# Mutations in a minibinder against a bacterial XRE-family protein

The target was a putative bacterial transcriptional regulator of the XRE family.

Target sequence: MSNQRPPSELFQERLKAARELRKWSQGDLASQAGMPPSSIAHFESGSRKPSFDTLRRLANALEVTTDYLLGRVDDPSLAEAADPLFRDVSKLTGHDRALAKDFLKMLADRNK

Starting minibinder: SYSDAEILKGAKNLLKELKYSSKKNAIIILKEVIKVSKDLIKAVKKKYPKGDPKRIERVKLFNQVIKLMEKELAKQ

All structures, and every gain, loss or lack of change described here, were computed rather than measured.

## 1. Positions 10 and 17

The first mutant changed G to A at position 10 and E to A at position 17, and predicted binding was unchanged. The added methyl group in helix 1 reached target F103 and M106. A17 still touched target L99 but could not hydrogen-bond to H95. Gain and loss may have cancelled, and the starting design was retained.

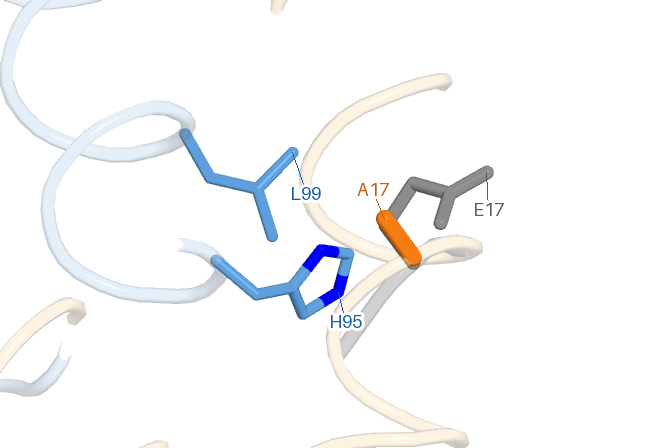
E to A at position 17 beside target H95 and L99, with the old side chain gray, the new one orange and target residues blue. The close-ups each come from a single predicted structure, whose polar contacts are dashed; the discussion ignores those that don't recur across predictions.

## 2. Positions 62 and 73

Changing F to Y at position 62 and L to I at position 73 was predicted to be tolerated, without benefit. In helix 3, the new hydroxyl allowed hydrogen bonds to target N111 and the L107 backbone, while the ring lost contact with R110. Neither residue at position 73 engaged the target consistently. The mutations were not kept.

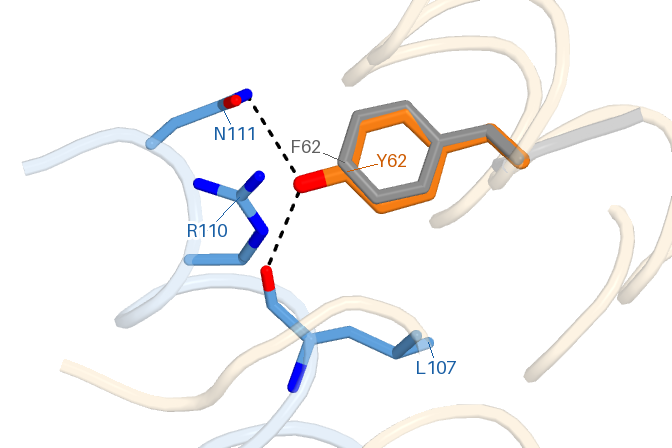
F to Y at position 62 with target L107, R110 and N111, the old binder overlaid on the new pose.

## 3. Positions 28 and 37

With I to N at position 28 and S to W at position 37, the mutant ranked far worse and was discarded. In helix 2, I28 had rested against target L92, and S37 had only grazed L107. The mutant could not be placed reliably, so its contacts offered no explanation. Lost hydrophobic contact and crowding by tryptophan were both possible.

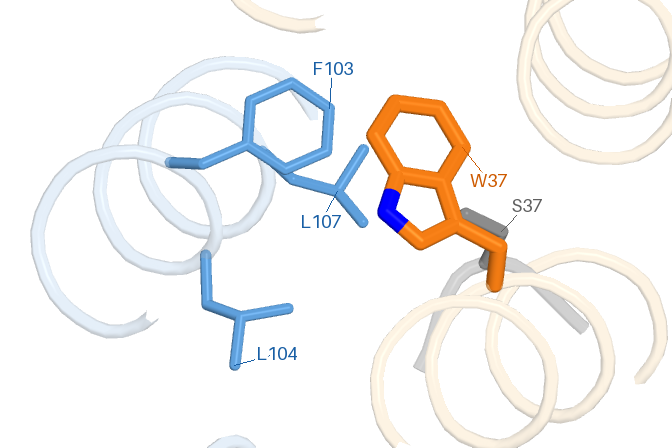
S to W at position 37 near target F103, L104 and L107.

## 4. Positions 21 and 32

The mutant with S to I at position 21 and E to A at position 32 came out far ahead in the prediction and became the best design so far. In a binder loop, I21 lay against target D96, to which serine had hydrogen-bonded. In helix 2, E32 had held a negative charge close to target D88, whereas alanine only brushed D88, V89 and L104. Relief of repulsion was a plausible cause, although neither mutation was tested alone.

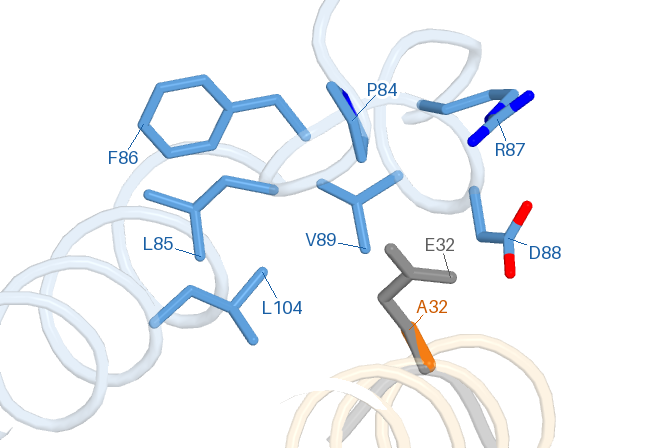
E to A at position 32 with target P84 through V89 and L104.

## 5. Positions 2 and 18

Predicted binding stayed level after Y to A at position 2 and L to F at position 18, and neither was adopted. Near the binder's N terminus, A2 still met target M106 but lost the contact and backbone hydrogen bond with D109, which binder S1 now touched. F18 lost the leucine's marginal contact with target L99. Both original side chains appeared dispensable.

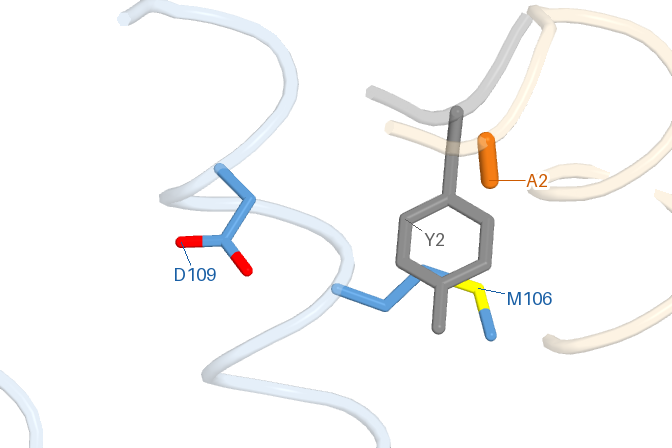
Y to A at position 2 beside target M106 and D109.

## 6. Positions 4 and 25

A mutant carrying D to T at position 4 and N to D at position 25 ranked about equally with the best design so far, which stood. T4 replaced a salt bridge to target R110 with a hydrogen bond. D25 stayed against target L92 but traded its hydrogen bond with D96 for a close approach of like charges. New hydrogen bonds from the binder's Y2 and L40 to target R110 and N111 may have compensated.

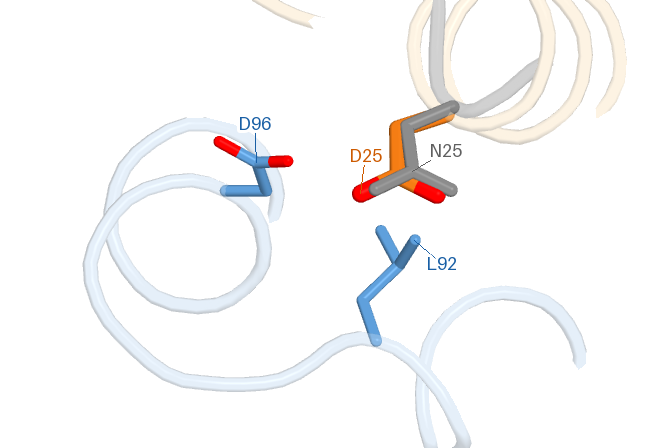
N to D at position 25 with target L92 and D96.

## 7. Positions 2 and 40

Introducing Y to K at position 2 and L to K at position 40 gave a mutant that was inferior by the score and was dropped. K2 had no lasting target contact. In helix 2, K40 hydrogen-bonded to the backbone of target A108 but left L107, and binder K35 lost its salt bridge to target D88. Since alanine had been tolerated at position 2, replacing the hydrophobic residue at 40 seemed the likelier cause.

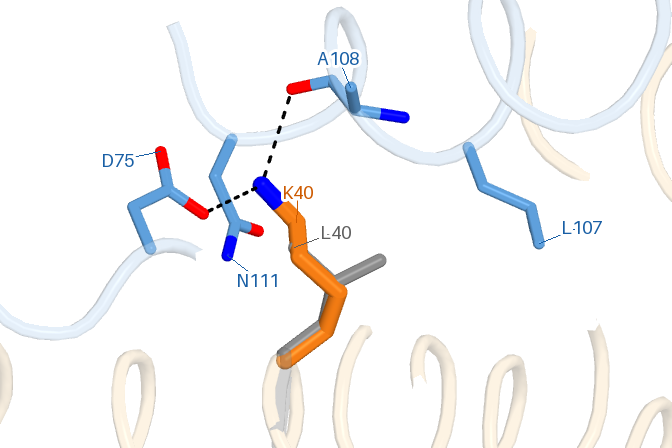
L to K at position 40 with target D75, L107, A108 and N111, the old binder overlaid on the new pose.

## 8. Positions 14 and 18

The combination of L to M at position 14 and L to F at position 18 was neutral in the prediction and was not retained. Like leucine, M14 lay between target L99 and F103, while position 18 remained at the fringe of L99. This nonpolar patch seemed to accept either aliphatic side chain from helix 1.

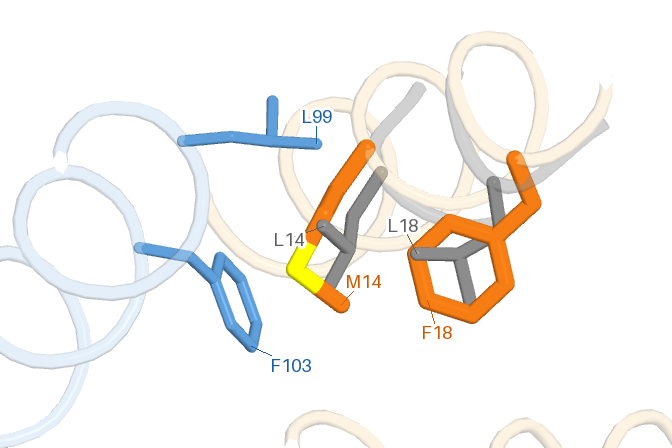
L to M at position 14 and L to F at position 18 near target L99 and F103.

## 9. Positions 11 and 35

Predicted binding was reduced by A to M at position 11 together with K to L at position 35, so both were set aside. M11 touched target F103, as alanine had. In helix 2, L35 reached target L85 and F86 and avoided lysine's repulsion with R87, but gave up the D88 salt bridge. That loss may have outweighed the nonpolar contacts, though methionine's bulk could also have contributed.

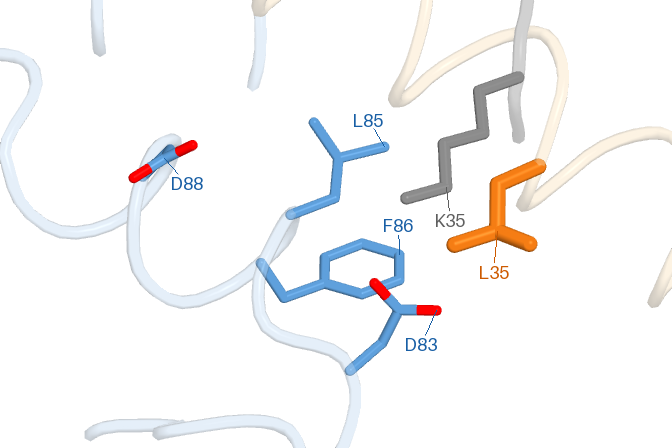
K to L at position 35 with target D83, L85, F86 and D88.

## 10. Positions 35 and 40

The mutant bearing K to R at position 35 and L to F at position 40 was superior by the score and became the best design so far. R35 remained near target R87, preserved the D88 salt bridge and added a hydrogen bond to the P84 backbone. F40 covered target A108 as well as L107 and N111, and binder R58 gained a hydrogen bond to the backbone of target K112. Both mutations extended contacts while conserving side-chain character, and either could have helped.

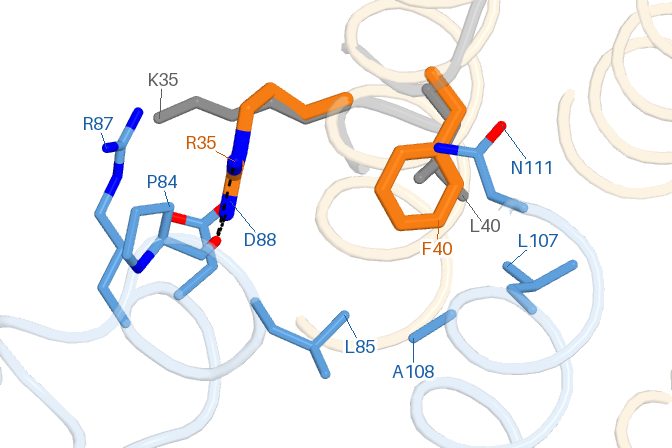
K to R at position 35 and L to F at position 40 with target P84, L85, R87, D88, L107, A108 and N111.

## 11. Positions 57 and 62

After E to Y at position 57 and F to E at position 62, the design fell far behind in the prediction and was rejected. In helix 3, Y57 lost the salt bridge to target R110. E62 formed one instead but abandoned target L107 and N111, and binder D4 also lost its pairing with R110. The new ion pair apparently could not replace the earlier ones and the aromatic contact.

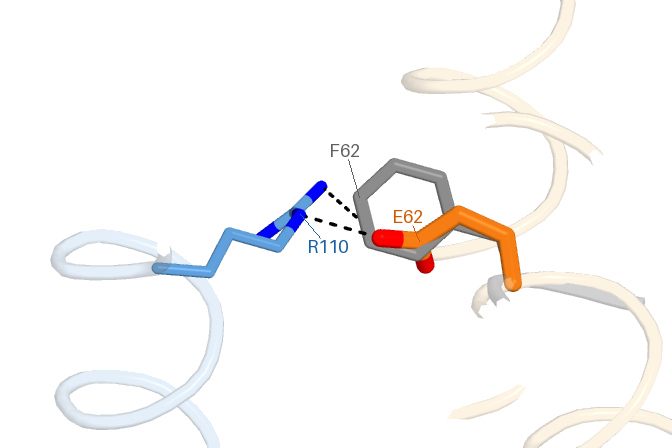
F to E at position 62 beside target R110, the old binder overlaid on the new pose.

## 12. Positions 11 and 29

The mutations A to S at position 11 and I to A at position 29 were predicted to be tolerated but were not carried forward. S11 remained against target F103. In helix 2, A29 withdrew from target L92 and scarcely reached A100, while binder I28 picked up target K91. The contacts did not clearly explain why the smaller side chain cost so little.

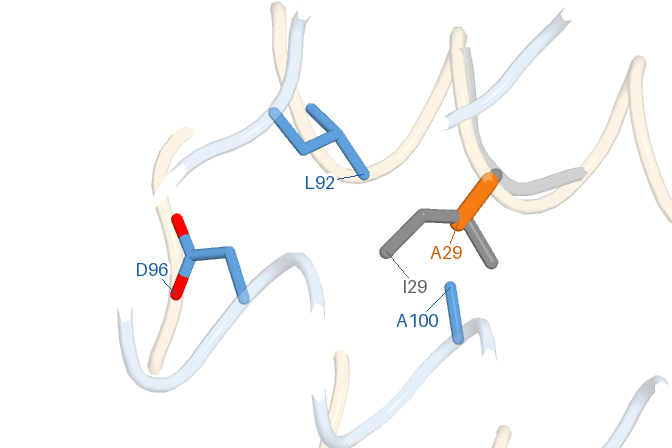
I to A at position 29 with target L92, D96 and A100.

## 13. Positions 17 and 25

Combining E to T at position 17 with N to M at position 25 ranked worse, leaving the best design so far in place. T17 kept the contact with target L99. M25 kept target L92 but lost the hydrogen bond to D96. Aspartate had lost that bond in a neutral mutant, so its absence was an incomplete explanation. Methionine beside a carboxylate, or β-branched threonine in helix 1, may have been unfavorable.

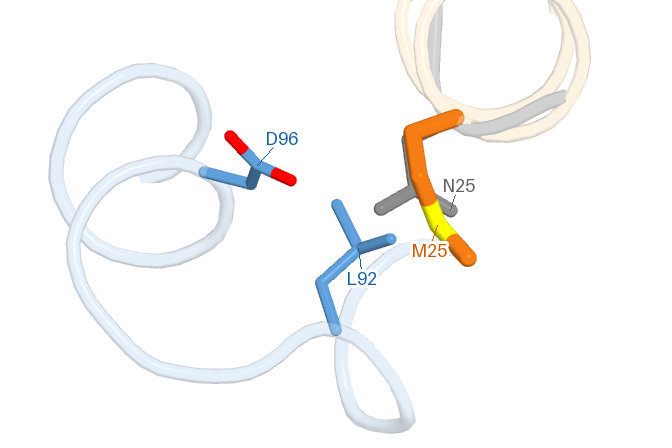
N to M at position 25 with target L92 and D96.

## 14. Positions 10 and 11

Predicted binding was essentially unchanged by G to A at position 10 and A to I at position 11, which were not kept. A10 made fuller contact with target F103 and M106, and I11 stayed on F103. Binder V65, however, lost touch with that ring, suggesting that extra bulk in helix 1 merely redistributed the packing.

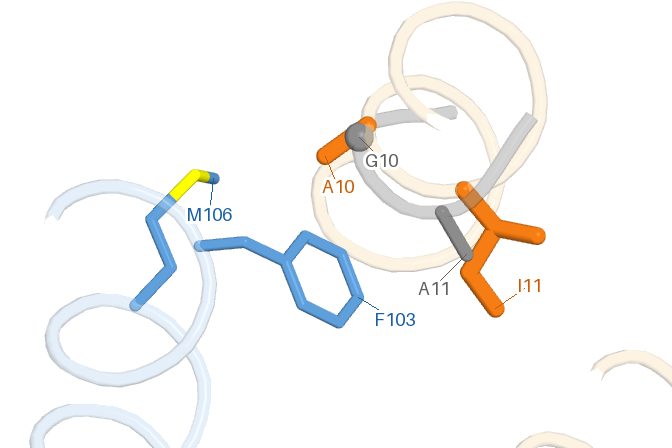
G to A at position 10 and A to I at position 11 with target F103 and M106.

## 15. Positions 11 and 37

With A to V at position 11 and S to E at position 37, the mutant ranked neither better nor worse, and the best design so far remained. V11 maintained contact with target F103. E37 lay against target L107 and formed a salt bridge with R110, while binder D4 lost its own. The arginine seemed to have exchanged partners without net gain.

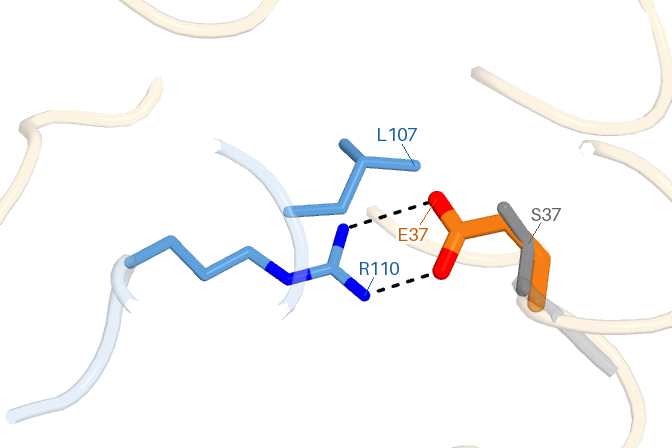
S to E at position 37 with target L107 and R110.

## 16. Positions 32 and 58

The pairing of A to M at position 32 and R to V at position 58 was predicted to be severely damaging and was discarded. M32 met target V89 and L104 instead of D88, and binder R35 lost its bonds to target P84 and D88. V58 escaped repulsion with target R110 but lost the hydrogen bond to the K112 backbone. Methionine may have displaced the target loop, although the two effects were not separated.

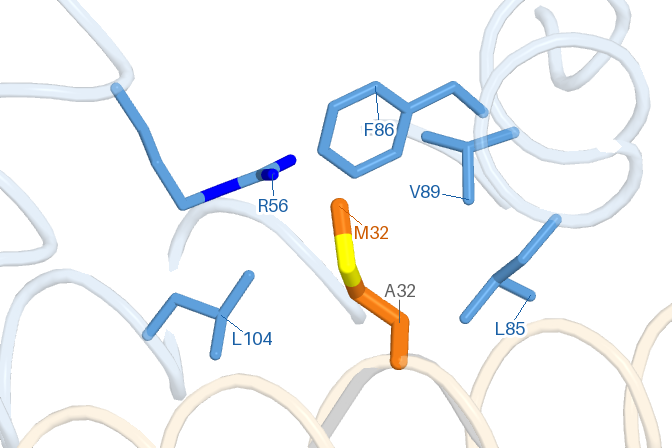
A to M at position 32 with target R56, L85, F86, V89 and L104, the old binder overlaid on the new pose.

## 17. Positions 7 and 61

The mutant with I to A at position 7 and L to N at position 61 was far inferior by the score and was not retained. From helix 1, I7 had contacted target M106 and R110, and from helix 3, L61 had also contacted R110. Neither replacement stayed in touch with the target. The pair had probably supported the arginine's aliphatic stem, and perhaps the binder's own core.

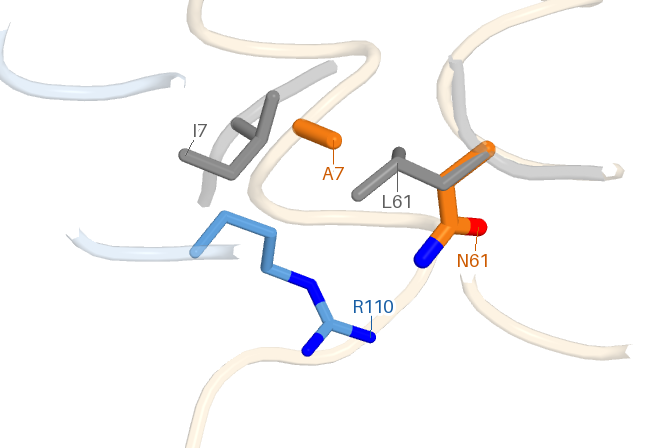
I to A at position 7 and L to N at position 61 beside target R110, the old binder overlaid on the new pose.

## What the predictions favored

The best design overall was mutant 10, which carried S to I at position 21, E to A at position 32, K to R at position 35 and L to F at position 40. It ranked far better than the starting design, and its interface was predicted with confidence.

Final sequence: SYSDAEILKGAKNLLKELKYISKKNAIIILKAVIRVSKDFIKAVKKKYPKGDPKRIERVKLFNQVIKLMEKELAKQ

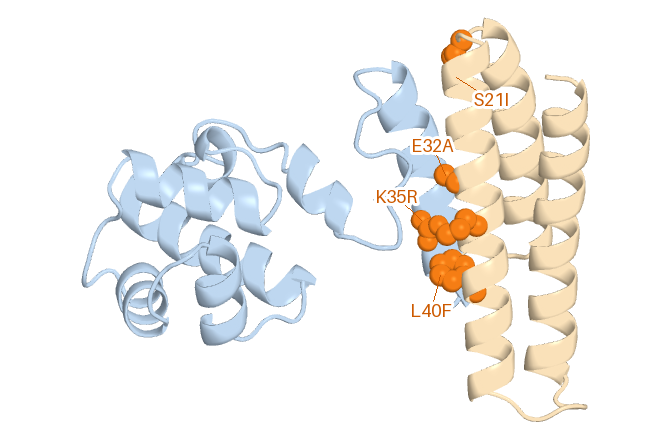
The final complex, with the target pale blue, the binder pale orange and side chains differing from the start as orange spheres.

The predictions favored hydrophobic coverage of the target's C-terminal helix. Binder A11, L14, V33 and V65 surrounded target F103, V36 met L85 and L104, and F40 and F62 covered L107 and N111. Target R110 appeared to want both aliphatic neighbors, I7 and L61, and acidic partners, D4 and E57. Along the target loop, the preferred arrangement was a small, uncharged residue at binder position 32 and a basic one at 35, paired with target D88. Binder I21 and N25 faced target D96, and I28 rested on L92.

Because mutations came in pairs, individual preferences remained inferences. Binder positions 10, 14, 18 and 29 accepted the substitutions tried, and position 11 accepted serine, valine and isoleucine, all without predicted gain. The predictions argued against glutamate or methionine at 32, charged residues at 40 or 62, a nonpolar residue at 25 or 35, tryptophan at 37 combined with asparagine at 28, and removing the hydrophobic side chains at 7 and 61 together.